Engineer: The target is an anti-sigma factor antagonist from Actinoplanes: MDQTALIDVELDRGHLPAALVVRISGELDFGTTPKVLSVIEGEPPAGSSMIVDLSEVGFCDSSALGVLILVQQATETVGGRTFLAGAQRQVSSALRVTSLDQLFVMCADVDAALHEIRTA

The starting nanobody, numbered sequentially along its chain, is: QVQLVESGGGLVQPGGSLRLSCAASGFTSGNIIMAWFRQAPGKEREGVSWLNSYNGVKTYVDSVKDRFTISRHNANNTVYLQMNMLKPEDTAIYYCAAFVIDIPGGYVDFSMYWGQGTQVTVSS

Predicted structure:
């Protein structure tokens, strides 16, 4: 079940204060959730939205969905919205069948999410 | 052990109202999203409304917005779905669900729990 050390998480602060971009690549699952939580601890800053780039994530399990909800809750607490960018088929299907996609703004890519933030 | 028990379903005429209740027990985590789902005959189960028990934020799908209200009674673990202006399209089995997030030892654990459902039928 768990696949440890198969994930990379990078923060792109180049669009603050409007948005923090979190780029995830690899497998997002139970075994990799601690790394994601440690990287995003304390994020995003007040008033910022979060864009989670999932374009390089080919698989997510139930723990991955939990991480995404935690991100959404943290972002909502500081007044921002959470965008999920580039979700591949397996990931988007998991969100849709649980209806958790309704808690996020689903976007084709990071640029689309940034555009929506700028025109709001 | 988490248990969810729905009640309040029934037969109602178009334009009528019903209030569904979900008695929830057995939670060991404080980060819970309570939700209502529904499944019409021959269709996939779909989410209807969500209540984040920690911060109180409520979410609805567009088809029920302004007609349905999710709420929680004060300090008890009973969640309600007030359904007004009911339409034949709202006919379904309604399920209470709980999405529970826990972080044992820094690992994210996400579980979904379901009630057995209560039938709502909107027909003249």
């Amino acid at each position: 079940m768990d696949q440890t050390a198969l994930i990379d998480v990078e923060l792109d602060r180049g669009h603050l204060p409007a948005a923090l971009v979190v780029r995830i690549s690899g497998e997002l699952d139970f075994g990799t959730t601690p790394k994601v939580l440690s990287v995003i601890e304390g994020e995003p800053p007040a008033g910022s939205s979060m864009i989670v780039d999932l374009s390089e994530v080919g698989f997510c399990d139930s723990s991955a969905l939990g991480v995404l909800i935690l991100v959404q809750q943290a972002t909502e607490t500081v007044g921002g919205r959470t965008f999920l960018a580039g979700a591949q088929r397996q990931v988007s299907s998991a969100l849709r069948v649980t209806s958790l996609d309704q808690l996020f703004v689903m976007c084709a890519d990071v640029d689309a999410a940034l555009h929506e933030i700028r025109t709001a | 052990q988490v248990q969810l028990v729905e009640s309040g379903g029934g037969l109602v005429q178009p334009g009528g109202s019903l209030r569904l209740s979900c008695a929830a027990s057995g939670f060991t985590s404080g980060n819970i999203i309570m939700a209502w789902f529904r499944q019409a005959p021959g269709k996939e189960r779909e989410g209807v409304s969500w209540l984040n028990s920690y911060n109180g934020v409520k979410t609805y799908v567009d088809s029920v917005k302004d007609r349905f209200t999710i709420s929680r009674h004060n300090a008890n673990n009973t969640v309600y779905l007030q359904m007004n202006m009911l339409k034949p399209e709202d006919t379904a089995i309604y399920y209470c669900a709980a999405f529970v997030i826990d972080i044992p030892g820094g690992y994210v654990d996400f579980s979904m729990y379901w009630g057995q459902g209560t039938q709502v039928t909107v027909s003249s």

Where does it sit?

Analyst: On a mostly helical face. Its CDR3 covers target L37, G66, I69, L70 and L100, while CDR1 and CDR2 reach target Q73 and E76. All structures and outcomes here are model predictions, plausible but unmeasured.

Engineer: Can I order N31D/I33T/V57E/V108W without losing binding? Binder N31 hydrogen-bonds to target Q73, I33 grazes I69 and Q73, V57 meets E76, and V108 nestles against T33, L37, G66 and V67.

Analyst: No, predicted binding drops sharply, with no reliable pose. Tryptophan may crowd that niche, or the new acids may repel target E76; this step cannot separate them.

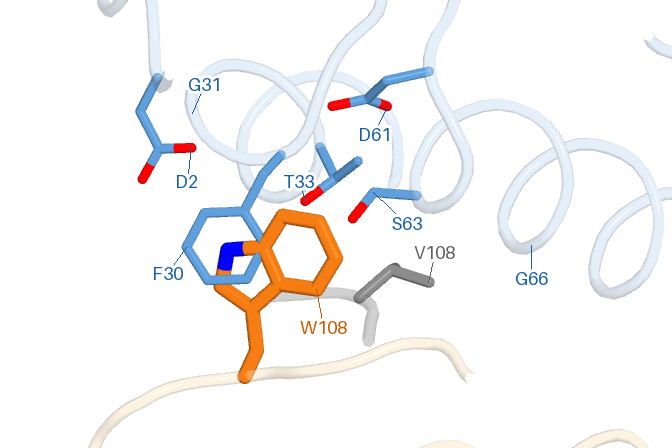
V108W on the earlier pose near target T33, S63 and G66, with the old side chain gray, the new orange and the target blue. These views use one predicted model apiece and draw its polar contacts as dashes; a bond that most other predictions lack is treated as absent in the text.

Engineer: Determine whether binding rises after N52S. This CDR2 asparagine only brushes target Q73.

Analyst: Yes, it is predicted to rise, and this becomes the baseline. Serine also just brushes Q73, but binder Y54 now rests against it. Perhaps the smaller residue lets the loop settle.

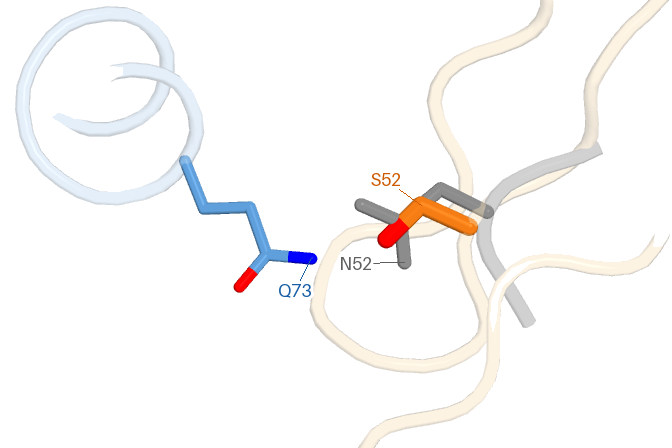
N52S beside target Q73.

Engineer: Is F99Y predicted to bind more tightly than the baseline? Binder F99, in CDR3, lies against target L100.

Analyst: Yes, more tightly in the model, so it is kept. The ring stays on L100, and the added hydroxyl hydrogen-bonds to the backbone of target T98, the likely source of the gain.

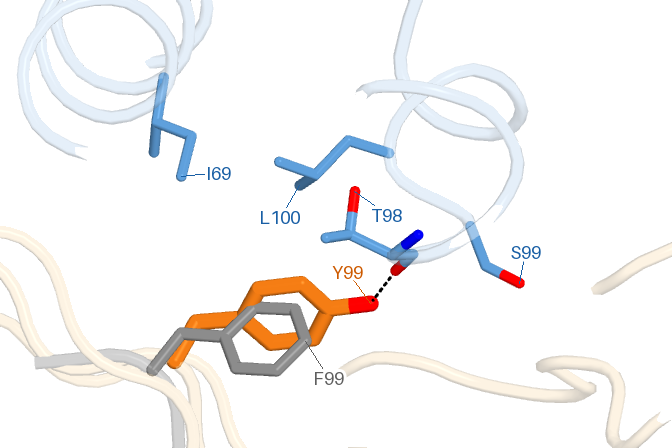
F99Y with target I69, T98, S99 and L100.

Engineer: Is Y99G bad news, given those contacts with target L100 and T98?

Analyst: Yes, very bad news for predicted binding. Glycine holds neither, and contacts shift elsewhere. Losing the side chain probably leaves a gap and loosens CDR3.

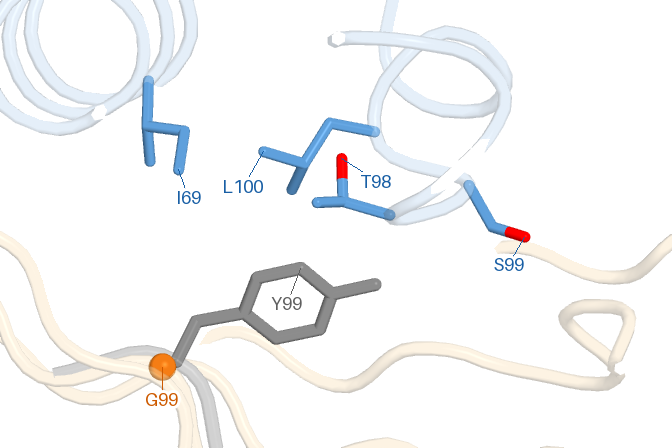
Y99G with target I69, T98, S99 and L100.

Engineer: Does I101P damage the interface? This CDR3 isoleucine touches target I69 and L70.

Analyst: Yes, binding likely suffers badly. Proline makes no lasting contact and the pose shifts, plausibly because its constrained backbone bends the loop away from that hydrophobic patch.

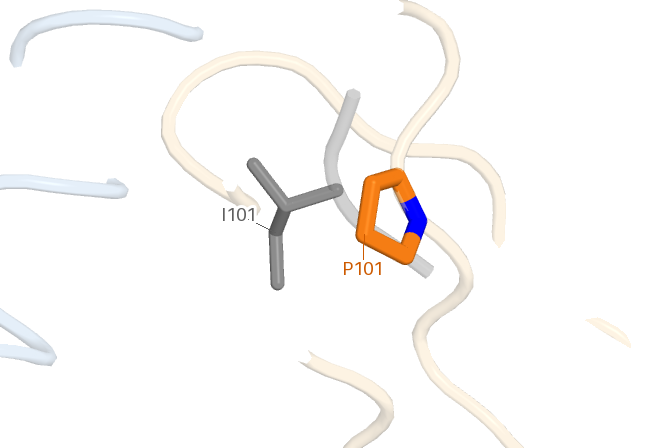
I101P with the old binder laid onto the new pose and no target residue close enough to draw.

Engineer: Can I safely order I33V/S52R/V57P/Y107G? Binder I33 and S52 skim target Q73, V57 meets E76, and Y107 in CDR3 covers F30, G31 and P34.

Analyst: No, binding likely drops. R52 reaches target Q72 and P57 still meets E76, but G107 hardly reaches F30 or P34, and binder N55 loses its bond to E76. The missing ring is one suspect among several.

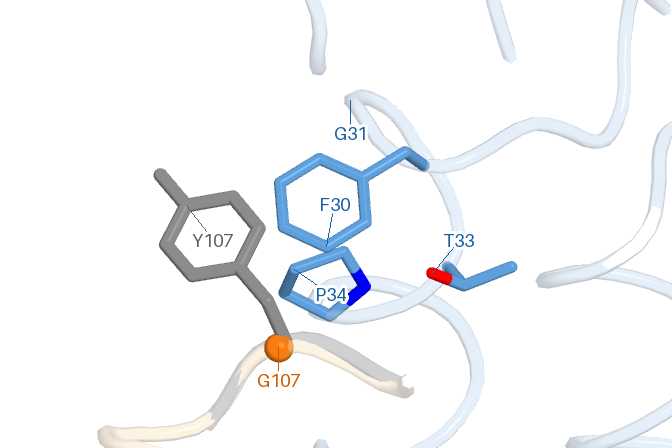
Y107G with target F30, G31, T33 and P34.

Engineer: Does binding rise after N31S/N55R/V108H/F110Y? Binder N31 and N55 hydrogen-bond to target Q73 and E76, V108 fills its niche, and F110 contacts S62, L65, G66, I69 and L100.

Analyst: No, it falls steeply in the prediction. The pose changes and none of the new residues holds the target. Polar groups at 108 and 110 may suit that greasy surface poorly, though neither is isolated.

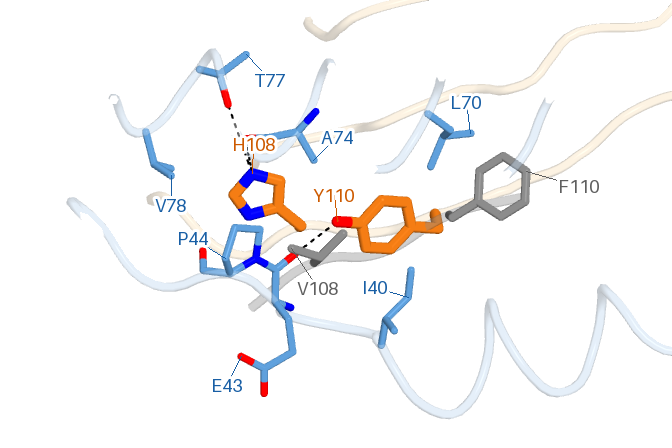
V108H/F110Y with the old binder laid onto the new pose, near target I40, E43, L70 and T77.

Engineer: Is F110L alone, at that same spot over target L65 and I69, expected to bind more tightly?

Analyst: No, about as tightly by prediction, so the baseline stays. Leucine loses target L100 but keeps the rest, suggesting that a sizeable hydrophobe suffices.

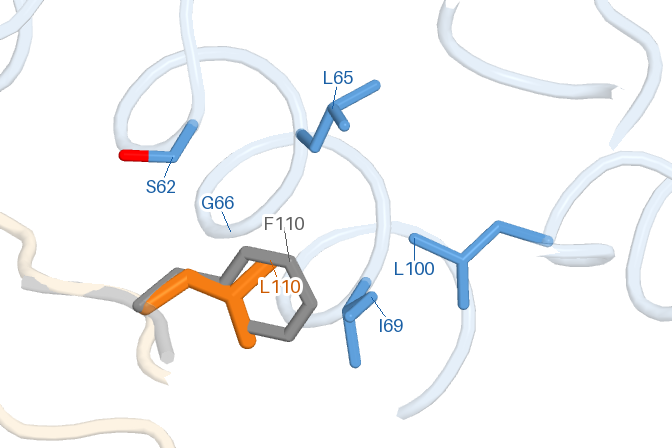
F110L with target S62, L65, G66, I69 and L100.

Engineer: Is N31Y/Y54G/I101V/S111D bad news? Binder N31 bonds to target Q73, Y54 now only grazes Q73 and T77, I101 touches I69 and L70, and S111 has no stable partner.

Analyst: No, it's good news in the model, and all of them enter the baseline. Y31 lies against target I69 and Q73 and hydrogen-bonds to E76. V101 adds G66, while G54 and D111 make no lasting contact. Binder S52 and N55 bond to E76's side chain or backbone, although some framework contacts near target T98 and S99 go. The polar network may help, but no single mutation can take credit.

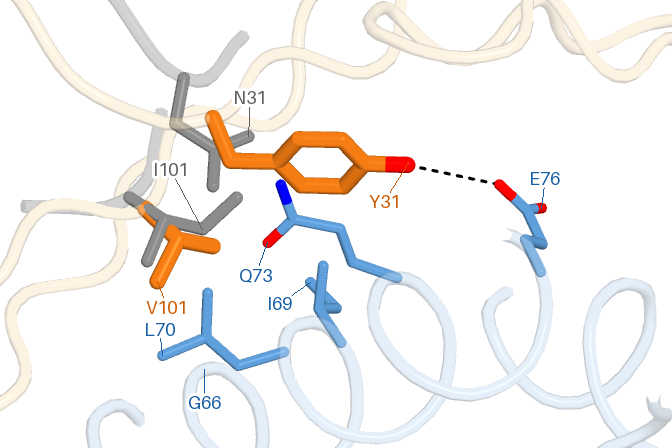
I101V and N31Y with target G66, I69, L70, Q73 and E76.

Engineer: Does Y31N/S52L/V108I/M112E damage the interface? Binder Y31 and S52 bond to target E76, V108 sits by L37 and G66, and M112 touches T98.

Analyst: Yes, binding likely suffers greatly. The pose changes, putting L52 on target L65 and I69, I108 on C60 and E112 on V97. Removing those bonds to E76 could contribute.

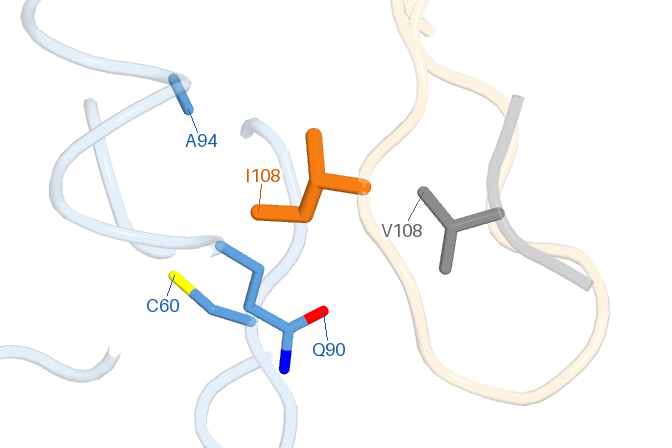
V108I with the old binder laid onto the new pose, near target C60, Q90 and A94.

Engineer: Can I order S52K without worry? The serine hydrogen-bonds to target E76.

Analyst: Yes, binding should hold steady, though the baseline keeps serine. Lysine forms a salt bridge with E76 and bonds to Q72, but binder Y31 and V57 lose their E76 contacts. It looks like an even trade.

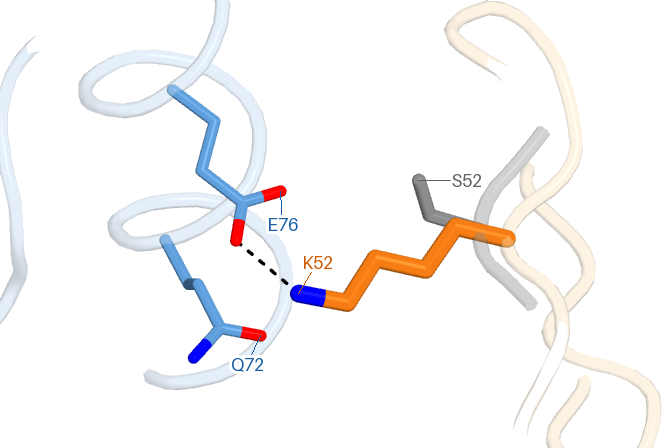
S52K with target Q72 and E76.

Engineer: Determine whether binding rises after Y31F/Y99S/Y107F/F110D. These binder tyrosines engage target E76, T98 and P34 respectively, and F110 covers L65 and I69.

Analyst: No, the model has it falling heavily, in another pose. F31 and D110 lose touch, S99 scarcely reaches target T98, and F107 moves toward D61 and L65. Lost hydrogen bonds and a charge facing hydrophobic surface are both plausible causes.

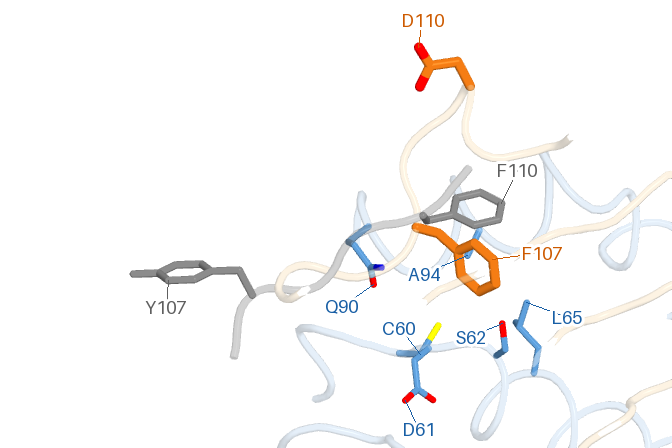
F110D and Y107F with the old binder laid onto the new pose, near target D61, S62, L65 and A94.

Engineer: Is V57L predicted to bind more tightly? This CDR2 valine leans on target E76.

Analyst: No, about as tightly in the prediction, and it is not kept. Leucine still leans there, and the backbones of binder G56 and L57 now bond to E76. Why that brings no gain is unclear.

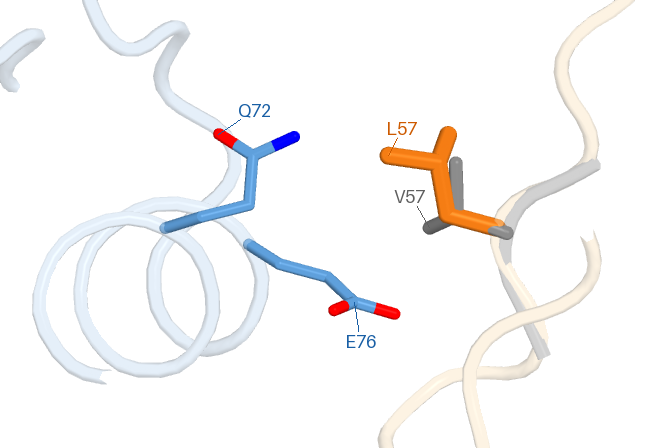
V57L with target Q72 and E76.

Engineer: Is S52R on its own bad news for the serine's link to target E76 and for binding?

Analyst: No, predicted binding is neither better nor worse, so serine stays. Arginine forms a salt bridge with E76 while binder Y31 and N55 lose their bonds to it. As with lysine, new contacts seem merely to replace old ones.

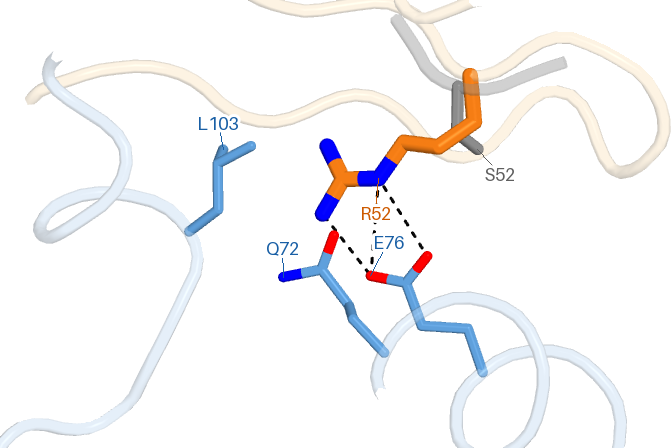
S52R with target Q72, E76 and L103.

Engineer: Does I103V damage the interface? This CDR3 isoleucine spans target L37 and L70.

Analyst: No, binding likely holds, and the baseline is unchanged. Valine keeps only L37. Binder V101 and V108 also cover L70, which may make that contact dispensable.

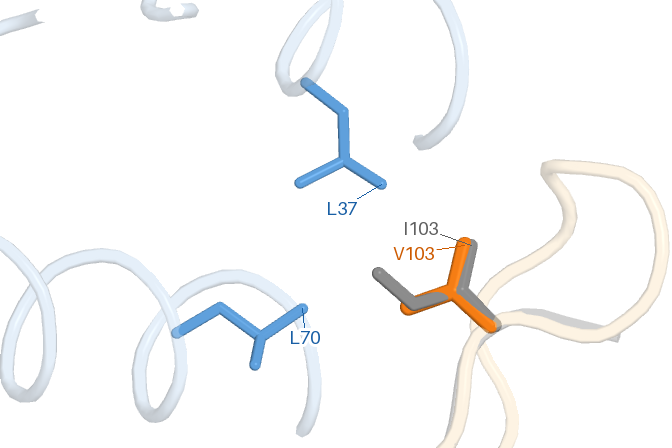
I103V with target L37 and L70.

Engineer: Can I order V108I alone? The valine touches target T33, L37, S63, G66 and L70, and its backbone bonds to S63.

Analyst: Yes, binding should stay level, with valine remaining in the baseline. Isoleucine preserves all that and adds V67. The niche apparently accepts an extra carbon, so this mutation alone is unlikely to explain the earlier Y31N/S52L/V108I/M112E result.

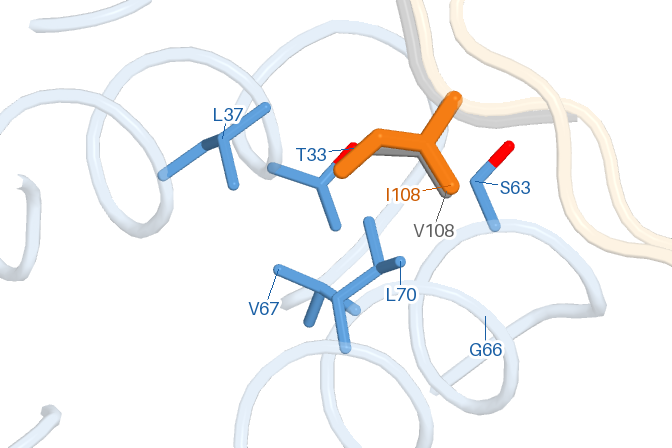
V108I with target T33, L37, S63, G66, V67 and L70.

Engineer: Does binding rise after Y99V? The tyrosine contacts target I69 and L100 and bonds to the T98 backbone.

Analyst: No, it is predicted to fall. Valine only skims I69 and L100, and binder V108 and F110 also lose some packing. Together with glycine and phenylalanine, this suggests that both reach and the hydroxyl matter.

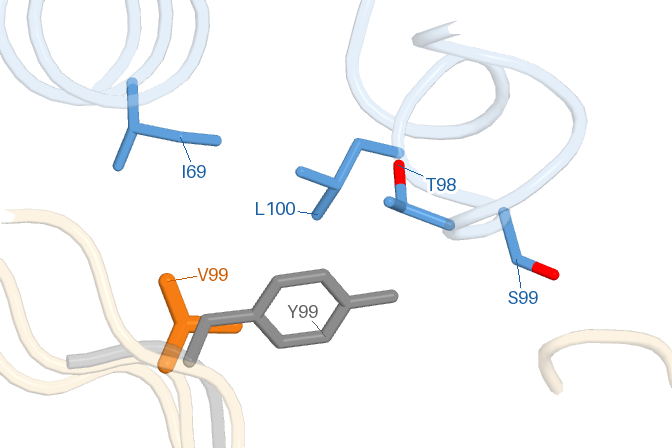
Y99V with target I69, T98, S99 and L100.

Engineer: Is W50Y/Y99W/G106Y/V108L expected to bind more tightly? Binder W50 rests on target Q102 and L103, Y99 bonds to T98, G106 brushes P34 and L37, and V108 occupies its niche.

Analyst: No, far less tightly by prediction, so it is dropped. No dependable pose emerges to explain why, though added bulk in CDR3 could crowd the interface.

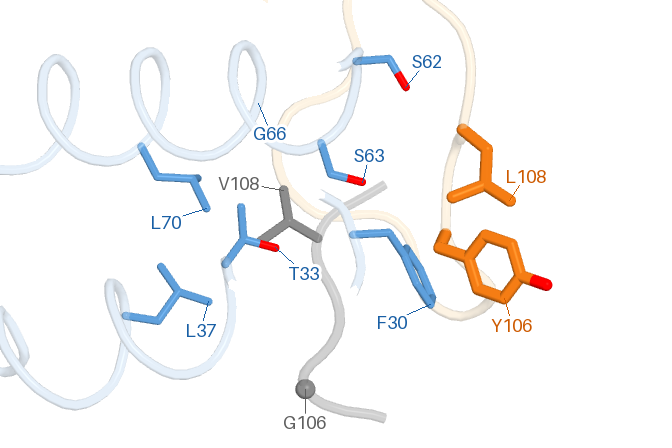
V108L and G106Y on the earlier pose, near target F30, T33, L37, G66 and L70.

Engineer: Which design is best overall?

Analyst: The one carrying N31Y/N52S/Y54G/F99Y/I101V/S111D, predicted to bind far better than the start, with a confidently modelled interface: QVQLVESGGGLVQPGGSLRLSCAASGFTSGYIIMAWFRQAPGKEREGVSWLSSGNGVKTYVDSVKDRFTISRHNANNTVYLQMNMLKPEDTAIYYCAAYVVDIPGGYVDFDMYWGQGTQVTVSS

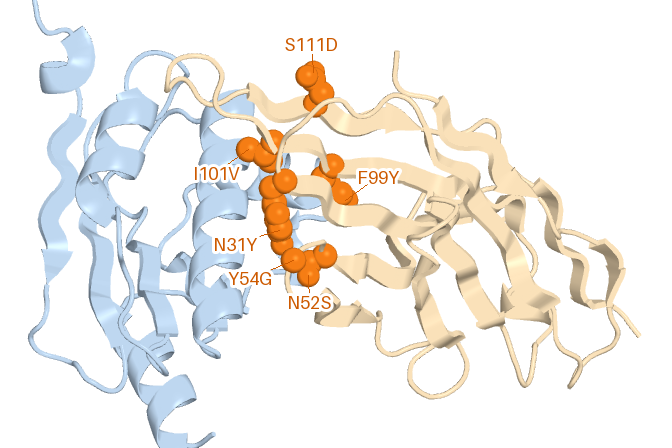
The final complex, target pale blue and binder pale orange, with side chains that differ from the start as orange spheres.

Engineer: What does this target want from a binder?

Analyst: The predictions favor a hydrophobic CDR3 over target L37, L65, G66, I69, L70 and L100. That means valine or isoleucine at binder 101, 103 and 108, and phenylalanine or leucine at 110. The clearest preference is tyrosine at 99, reaching the target's T98 backbone. Binder Y107 covers target F30 and P34, though its contribution is never isolated.

At the polar edge, they favor hydrogen-bond donors around target E76, such as binder Y31, S52 and N55. A positive charge at 52 is tolerated but adds nothing. They disfavor small residues at 99 and proline at 101. More tentatively, since these appear only in combinations, avoid bulky rings at 106 or 108 and polar or charged groups at 110.